# Fitting a nanobody to a YybH family protein

The site on this target, a YybH family protein from Rhodobacterales, mixes oily side chains with charged and polar ones across strands, loops and a helix. A binder has to shield the oily parts from water while giving any polar group it buries a new partner.

Target sequence: MSAANFIKDYEAALGTQDWNEVGPLIGEDARIVFSDGSLFEGKLAIQAAYERNFASIEGESYRMENIRWLAESSDTAAYMFDYYWAGYISGKDASGSGRGTAVLVRAKGKWVLIGEQLGPMNK

Starting nanobody: EVQLVESGGGLVQTGGSLRLSCTASGSISNFDFSGWYRQVPGTQYELVAGIDKDGETGYEDSVKGRFTISRDNAKNTLYLQMNSLKPEDTGMYYCAGFNYDSRFSSWGQGTQVTVSS

Structure prediction before any mutation:
């Protein structure tokens, strides 16, 4: 599986809103910073944050676009991306966008996310 | 980041009332959506009541007529008035706010509500 295939798998997993699909793609010691600056360290903390987001957004669609590779080797990758989401919050249409940077490593033949920092799009 | 702190939970008998409060460290009016969620450990979170930027409210069917959400922007506080409480209302109650562009819901640490029969 290439690092580019990871991006498609991660996008699809996020679209299920099911941690059983997302969790295998997250490294045990991963760190994720959300757009508000909140830092979550480790897979259990990240699971809680993602499940809370899944509870907040009903029927979410999520896409990553404009992938810009910063580094790519046989076992390490880093990229920047734009993200777009749409769904329902309390029965009403909601959507938004932002930008992120992510770091992957290949461990035991699998690519996993070990770092991600999200932020706003445009100033 | 905006921090949310819940208070007002506790132990109450069936038929009783509680009022939950949630104070934000930043302006609560900056959220596109604010709400109360509840969870019994090991289960999925359930949206109990929500209020959007325009003040429109929504409620889970099982709490309609018994719970009332309100927001005081001047005090940066979100409230949940819970009347006619039932044992099935027992759970951890979380205040949350959501900004659409960040795709992230800010949640408090929760306050326990326990309704004895």
């Amino acid at each position: 599986m290439s690092a580019a295939n990871f991006i498609k798998d991660y996008e699809a997993a996020l679209g299920t809103q099911d941690w059983n699909e997302v969790g295998p793609l997250i490294g045990e010691d991963a760190r994720i910073v959300f757009s508000d600056g909140s830092l979550f360290e480790g897979k259990l903390a990240i699971q809680a944050a993602y499940e809370r987001n899944f509870a907040s957004i009903e029927g979410e669609s999520y896409r990553m676009e404009n992938i810009r590779w910063l580094a790519e080797s046989s076992d390490t990758a880093a990229y920047m991306f734009d993200y777009y989401w749409a769904g329902y919050i309390s029965g009403k249409d909601a959507s938004g966008s932002g930008r992120g940077t992510a770091v992957l490593v290949r461990a035991k033949g699998k690519w996993v996310l070990i770092g991600e920092q999200l932020g706003p799009m445009n100033k | 980041e905006v921090q949310l702190v819940e208070s007002g939970g506790g132990l109450v008998q069936t038929g009783g009332s509680l009022r939950l409060s949630c104070t934000a460290s930043g302006s609560i009016s900056n959220f596109d959506f604010s709400g109360w969620y509840r969870q019994v450990p090991g289960t999925q979170y359930e949206l109990v009541a929500g209020i959007d930027k325009d003040g429109e409210t929504g409620y889970e069917d099982s709490v309609k007529g018994r719970f009332t959400i309100s927001r005081d922007n001047a005090k940066n506080t979100l409230y949940l008035q819970m009347n006619s409480l039932k044992p099935e209302d027992t759970g951890m109650y979380y205040c949350a706010g959501f900004n659409y562009d960040s795709r992230f819901s800010s949640w408090g640490q929760g306050t326990q509500v326990t309704v004895s029969s």

Nothing here has been made or tested, and every structure and binding effect is a prediction. Residues are numbered sequentially along each chain, not by an antibody scheme. Each design alters the running best, initially the starting nanobody, and swaps always refer to binder residues.

## The CDR2 edge and the CDR3 core

Q: In CDR2, D52 forms a salt bridge with target K92. Is D52→N likely to hurt the interaction?

A: No, predicted binding stays about the same, so D52 stays. The neutral amide only grazes K92. The bridge may be dispensable because binder E56 also pairs with that lysine.

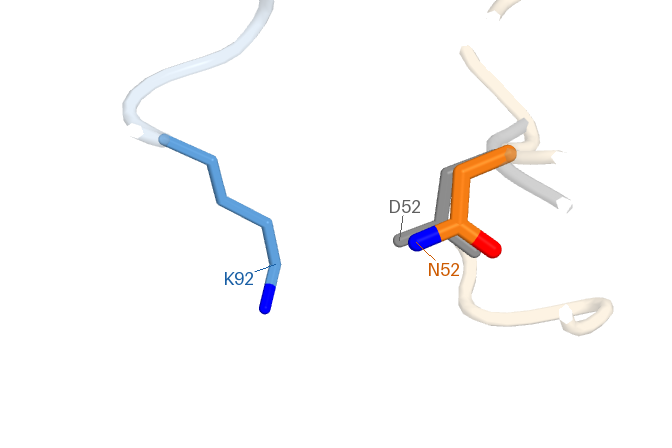
D52→N beside target K92, with the old side chain in gray, the new one in orange and target residues in blue. Only one of the repeated predictions is pictured each time, with dashes for its possible hydrogen bonds; the text goes by what most predictions agree on, which may be fewer bonds.

Q: In CDR3, Y100 lies against target W85, I89 and A94 and makes a backbone hydrogen bond to W85. How should Y100→L rank against the running best?

A: Above it in predicted binding, and L100 is carried forward. Leucine keeps only the packing on W85. Several hydrogen bonds disappear elsewhere, while binder S102 gains contact with target D36. The contacts don't explain the gain, though a smaller side chain may let the loop settle more comfortably.

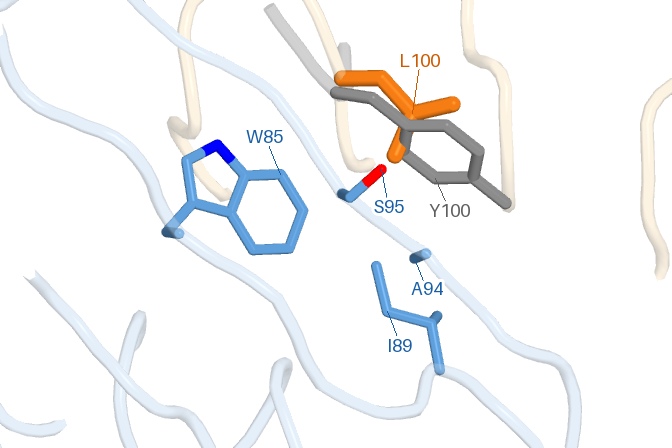
Y100→L with target W85, I89 and A94.

Q: In CDR3, F98 touches target S56, I57, W85 and I89, while S105 hydrogen-bonds to target N53 and S56. Would F98→Y with S105→R disrupt binding?

A: Yes, predicted binding weakens, and both are dropped. Y98 hydrogen-bonds to S56 but leaves the hydrophobic residues, R105 holds only N53, and the nanobody shifts. Either swap could be responsible.

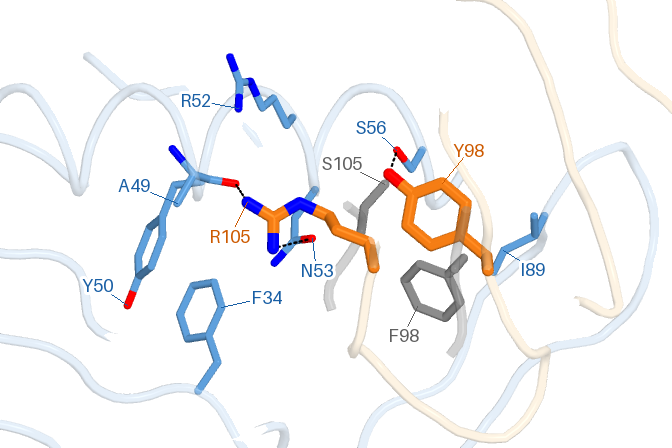
F98→Y and S105→R near target N53, S56 and I89.

Q: CDR3's F104 rests on target F34, D36, S38 and F40. Is F104→Y likely to hurt?

A: Yes, the modelled interaction suffers, so F104 stays. Tyrosine keeps both target phenylalanines but loses D36 and S38. Making room for the hydroxyl may move the ring off its seat.

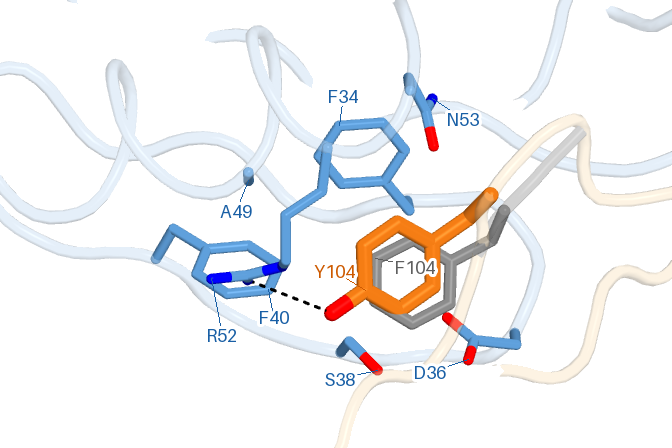
F104→Y among target F34, D36, S38 and F40.

## CDR1 and the length of CDR3

Q: In CDR1, F33 covers target I89 and S90. Where should F33→I rank?

A: Below the running best in predicted binding, so it is set aside. Isoleucine reaches only I89. A branched side chain may cover this edge less well than a flat ring.

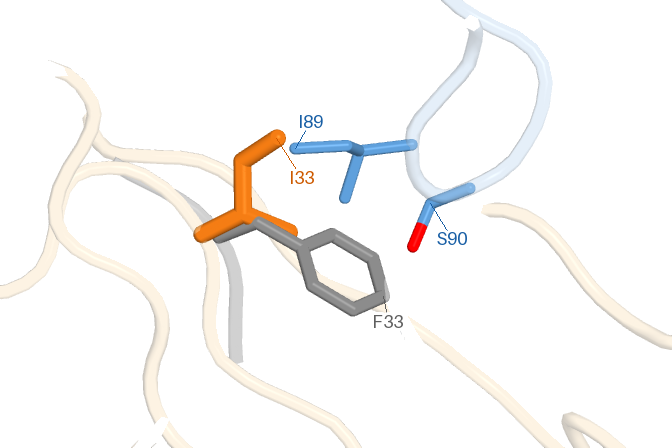
F33→I beside target I89 and S90.

Q: CDR3's S102 sits against the target loop residues S35 and D36. Would S102→Q disrupt binding?

A: No, computed binding looks undisturbed, and the running best is unchanged. Glutamine touches the same residues, suggesting room for a longer polar side chain.

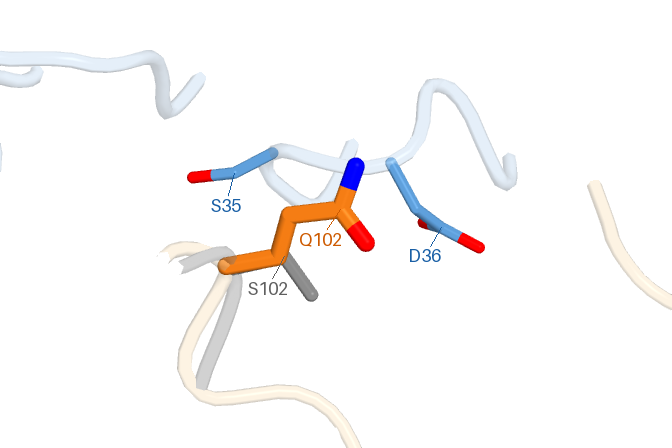
S102→Q beside target S35 and D36.

Q: D101 in CDR3 only brushes target S97. Is D101→G likely to hurt?

A: Yes, the predicted loss is large, and D101 stays. Glycine makes no lasting contact, binder S102 slips off target D36, and binder E1 loses its packing on target S38. Aspartate may help shape the loop, which glycine would leave more flexible.

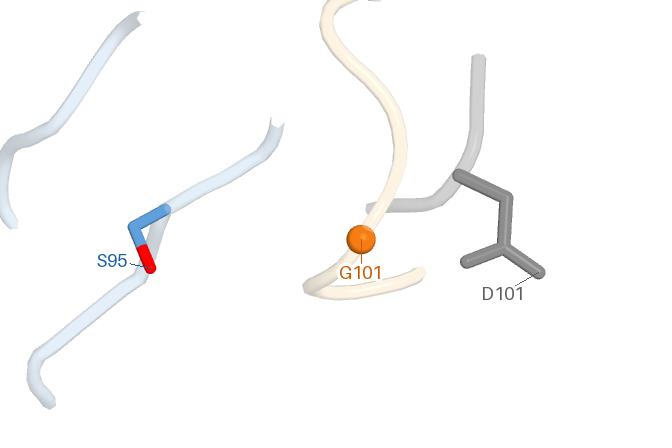
D101→G near target S95.

Q: F98 spans target S56, I57, W85 and I89. How should F98→T rank?

A: Level with the running best in the prediction, so F98 remains. Threonine touches only I89, and the nanobody shifts. Binder E56 loses its salt bridge, but framework Y37 and Y45 find new contacts on the target helix, which may compensate.

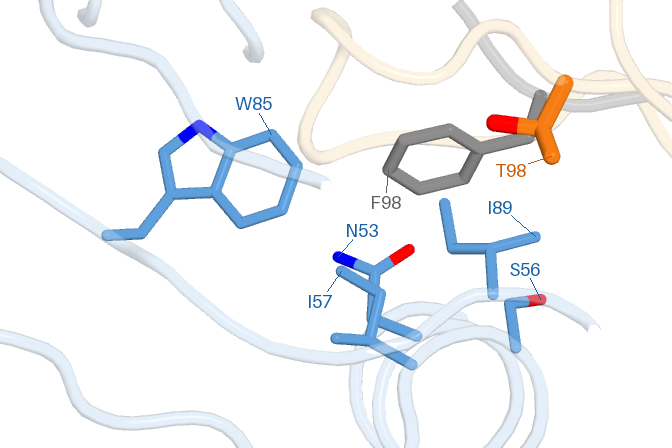
F98→T with target S56, I57, W85 and I89.

Q: CDR3's R103 forms a salt bridge with target E60, lies against Y62 and W85, and hydrogen-bonds to N53 through its backbone. Would R103→V disrupt binding?

A: Yes, predicted binding falls sharply, and the swap is dropped. The nanobody has no reliable placement, so new contacts can't be read. Valine presumably lacks both the reach and the charge for this position.

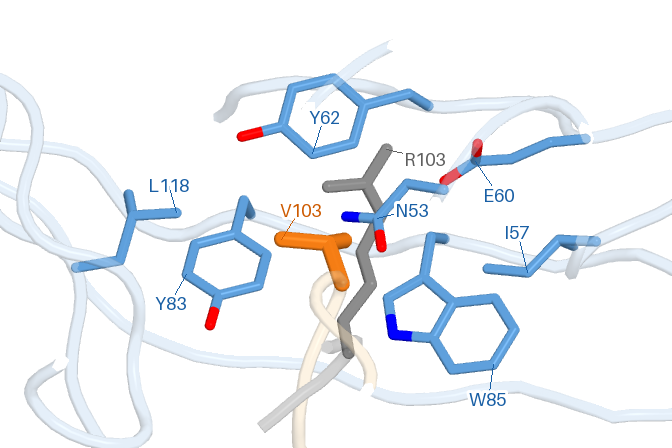
R103→V with target N53, E60, Y62 and W85.

Q: D101 has only its faint contact with target S97. Is D101→Y likely to hurt?

A: Yes, binding is expected to weaken, so aspartate stays. Tyrosine reaches target P120, while binder E1 loses its packing on target S38. With glycine also faring poorly, aspartate may offer the loop something that extra contact cannot replace.

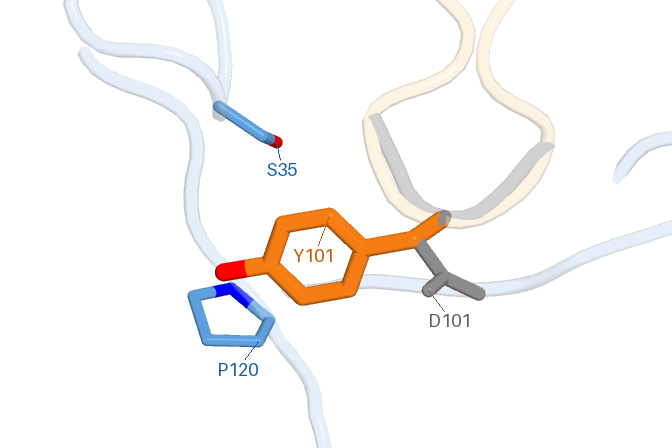
D101→Y near target S35 and P120.

Q: L100 leans on target W85. Where should L100→F rank?

A: Below the running best in predicted binding, so leucine stays. Phenylalanine recovers the original tyrosine's contacts with target I89 and A94 and its backbone bond to W85. Both rings touch more and fare worse, which points to the ring rather than tyrosine's hydroxyl as the drawback.

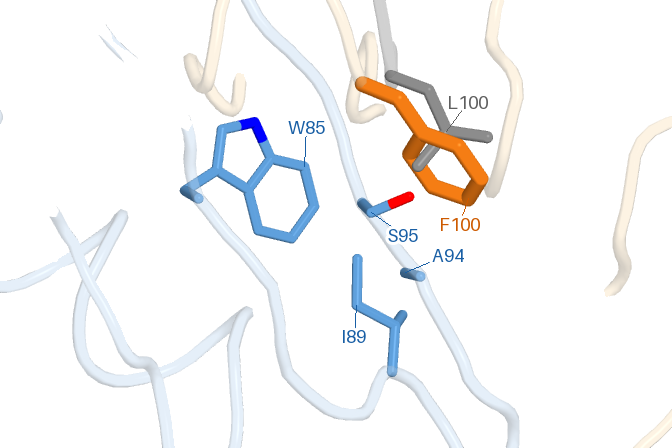
L100→F with target W85, I89 and A94.

Q: R103 links target N53, E60, Y62 and W85. Would R103→Q disrupt binding?

A: Yes, modelled binding weakens, and arginine stays. Glutamine hydrogen-bonds to E60 and touches W85, but loses the salt bridge, Y62 and N53. Partly imitating arginine may be why it costs less than valine.

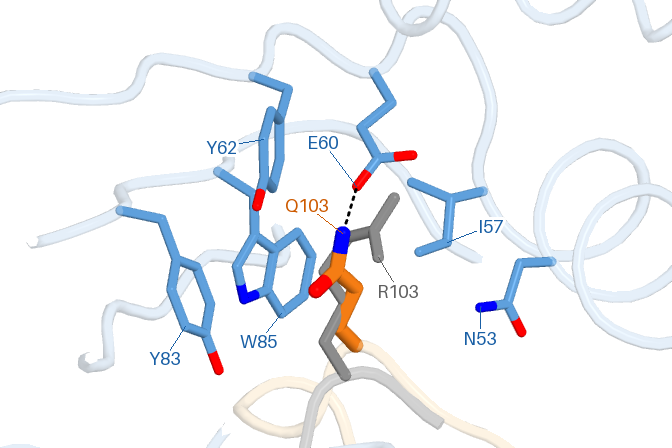
R103→Q with target E60, Y62 and W85.

## Around the target's S90 and D36 loops

Q: In CDR2, E56 forms a salt bridge with target K92. Is E56→D likely to hurt?

A: No, the predicted interaction stays about the same, and E56 remains. The shorter acid keeps the bridge, probably because lysine is flexible enough to meet it.

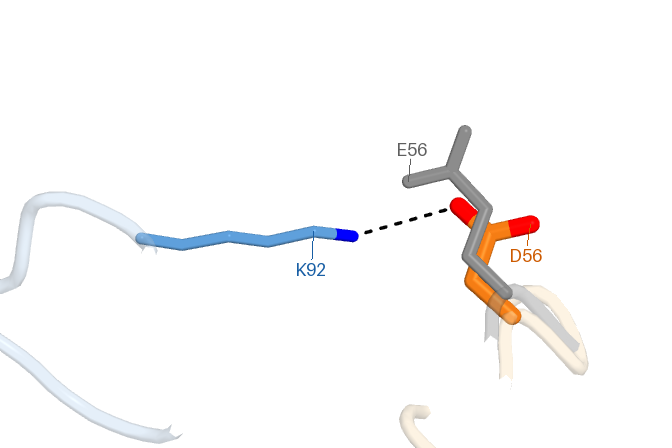
E56→D beside target K92.

Q: G58 in CDR2 has no lasting contact with the target. How should G58→N rank?

A: Above the running best in predicted binding, and N58 joins L100. Asparagine sits against target S90 and hydrogen-bonds to its backbone. Loops often leave backbone groups exposed, and a short amide seems well suited to reaching this one.

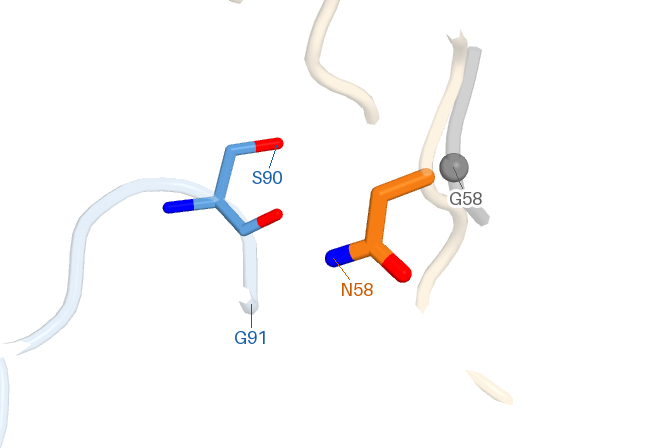
G58→N beside target S90 and G91.

Q: In CDR3, N99 makes no regular target contact, and S102 touches target S35 and D36. Would N99→K with S102→Q disrupt binding?

A: No, they are predicted to enhance it, and both are carried forward. K99 still has no steady partner, Q102 keeps the same neighbors, and framework Y37 gains contact with target S56. The contacts offer little explanation. S102→Q alone was neutral, which hints at a role for lysine, but that was before N58 arrived and N99→K is never tried alone.

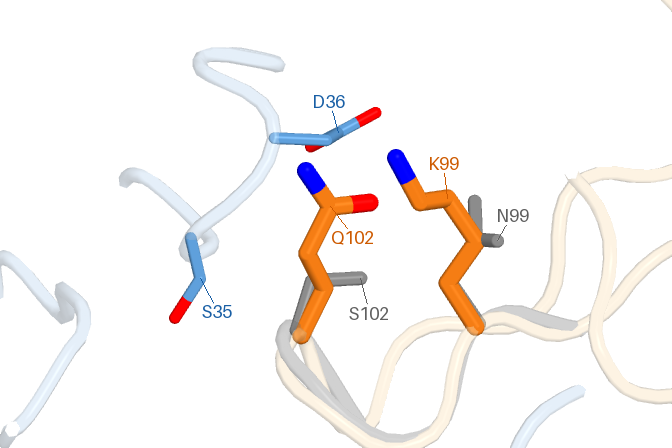
N99→K and S102→Q with target S35 and D36.

Q: F33 now rests on target I89 and K92. Is F33→I likely to hurt in this setting?

A: Yes, predicted binding weakens again, so F33 stays. Isoleucine touches target I89, S90 and K92, but binder F98 loses target I57 and W85. The ring's shape may matter for how neighboring residues sit, as well as for its own contacts.

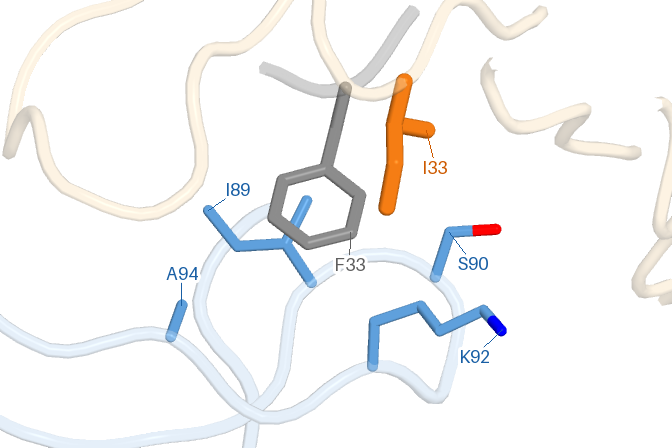
F33→I with target I89, S90 and K92.

## CDR3 and its flanks

Q: D101 still just skims target S97. Where should D101→Y rank against the present running best?

A: Far below it in predicted binding, and the swap is dropped. Tyrosine again reaches target P120, and this time binder R103 loses contact with target Y83. That fits the idea that aspartate helps position the surrounding loop.

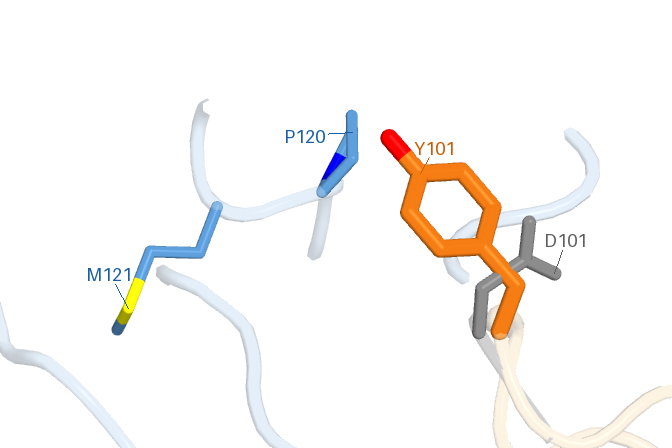
D101→Y near target P120 and M121.

Q: E56 pairs with target K92, and L100 touches target W85 and A94. Would E56→L with L100→M disrupt binding?

A: Yes, computed binding weakens, so neither is kept. L56 loses steady contact with the target, while M100 keeps leucine's partners. The missing salt bridge is a plausible cause, but the swaps aren't separated, and the F98→T design lost that bridge without a net cost.

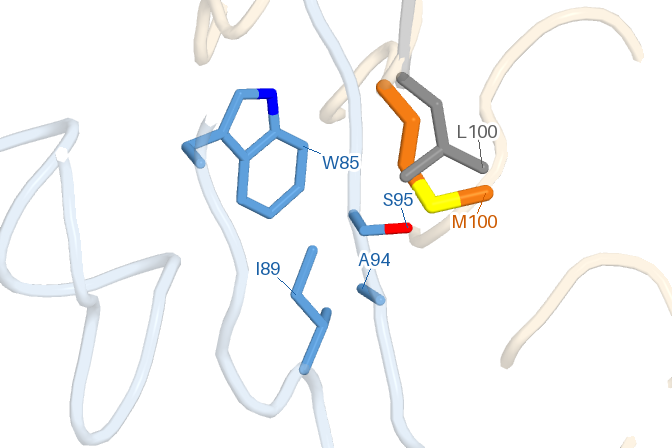
L100→M with target W85, I89 and A94.

Q: F104 sits on target F34, D36, S38 and F40, and S105 hydrogen-bonds to target N53 and S56. Is F104→Y with S105→Y likely to hurt?

A: Yes, the predicted damage is large, and both are dropped. Y104 trades D36 and S38 for target A49. Y105 lies against target S56 and I89 without serine's hydrogen bonds, and binder N58 loses its bond to target S90. F104→Y was already unfavorable alone, and a bulky neighbor may add crowding.

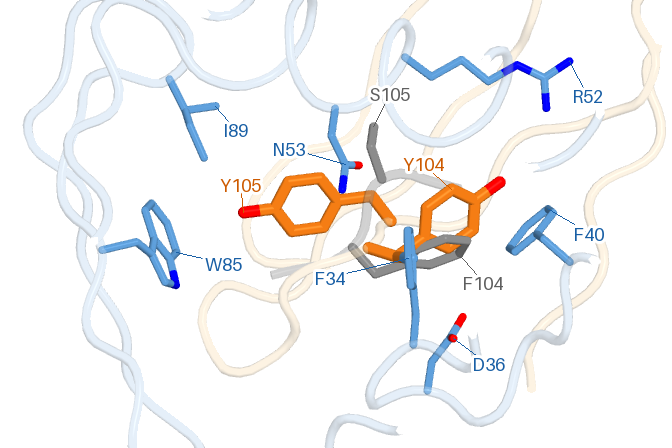
F104→Y and S105→Y with target F34, F40, N53 and I89.

## What this target wants

The best design overall carries G58→N, N99→K, Y100→L and S102→Q. It is predicted to bind far better than the start, with a confidently modelled interface.

Final nanobody: EVQLVESGGGLVQTGGSLRLSCTASGSISNFDFSGWYRQVPGTQYELVAGIDKDGETNYEDSVKGRFTISRDNAKNTLYLQMNSLKPEDTGMYYCAGFKLDQRFSSWGQGTQVTVSS

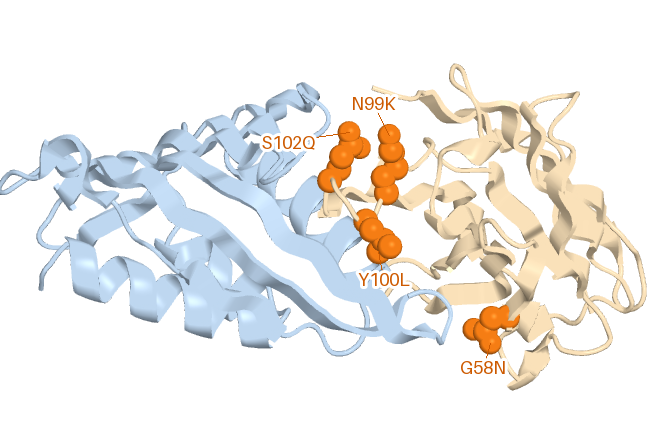
The whole final complex, with the target in pale blue, the binder in pale orange and side chains that differ from the start as orange spheres.

The predictions favor a CDR3 built around R103, whose length and charge suit target E60 and the aromatic residues Y62, Y83 and W85. Beside it, they favor F104 against target F34 and F40, leucine at 100 against W85, and aspartate at 101 despite its slight contact. Small, polar S105 fits against target N53 and S56, though its replacements appear only in paired swaps. K99 and Q102 are favored as a pair.

At the target's I89 to K92 stretch, the predictions favor F33 for packing and N58 for the backbone of S90. Either acid serves at binder position 56, while the charge at 52 looks optional. F98 covers the target's hydrophobic patch, although threonine is tolerated with a shifted fit.

The changes to avoid, by these predictions, are aromatic rings at 100, glycine or tyrosine at 101, shorter neutral residues at 103, tyrosine at 104 and isoleucine at 33. On this surface, a side chain that touches more of the target does not necessarily give better predicted binding.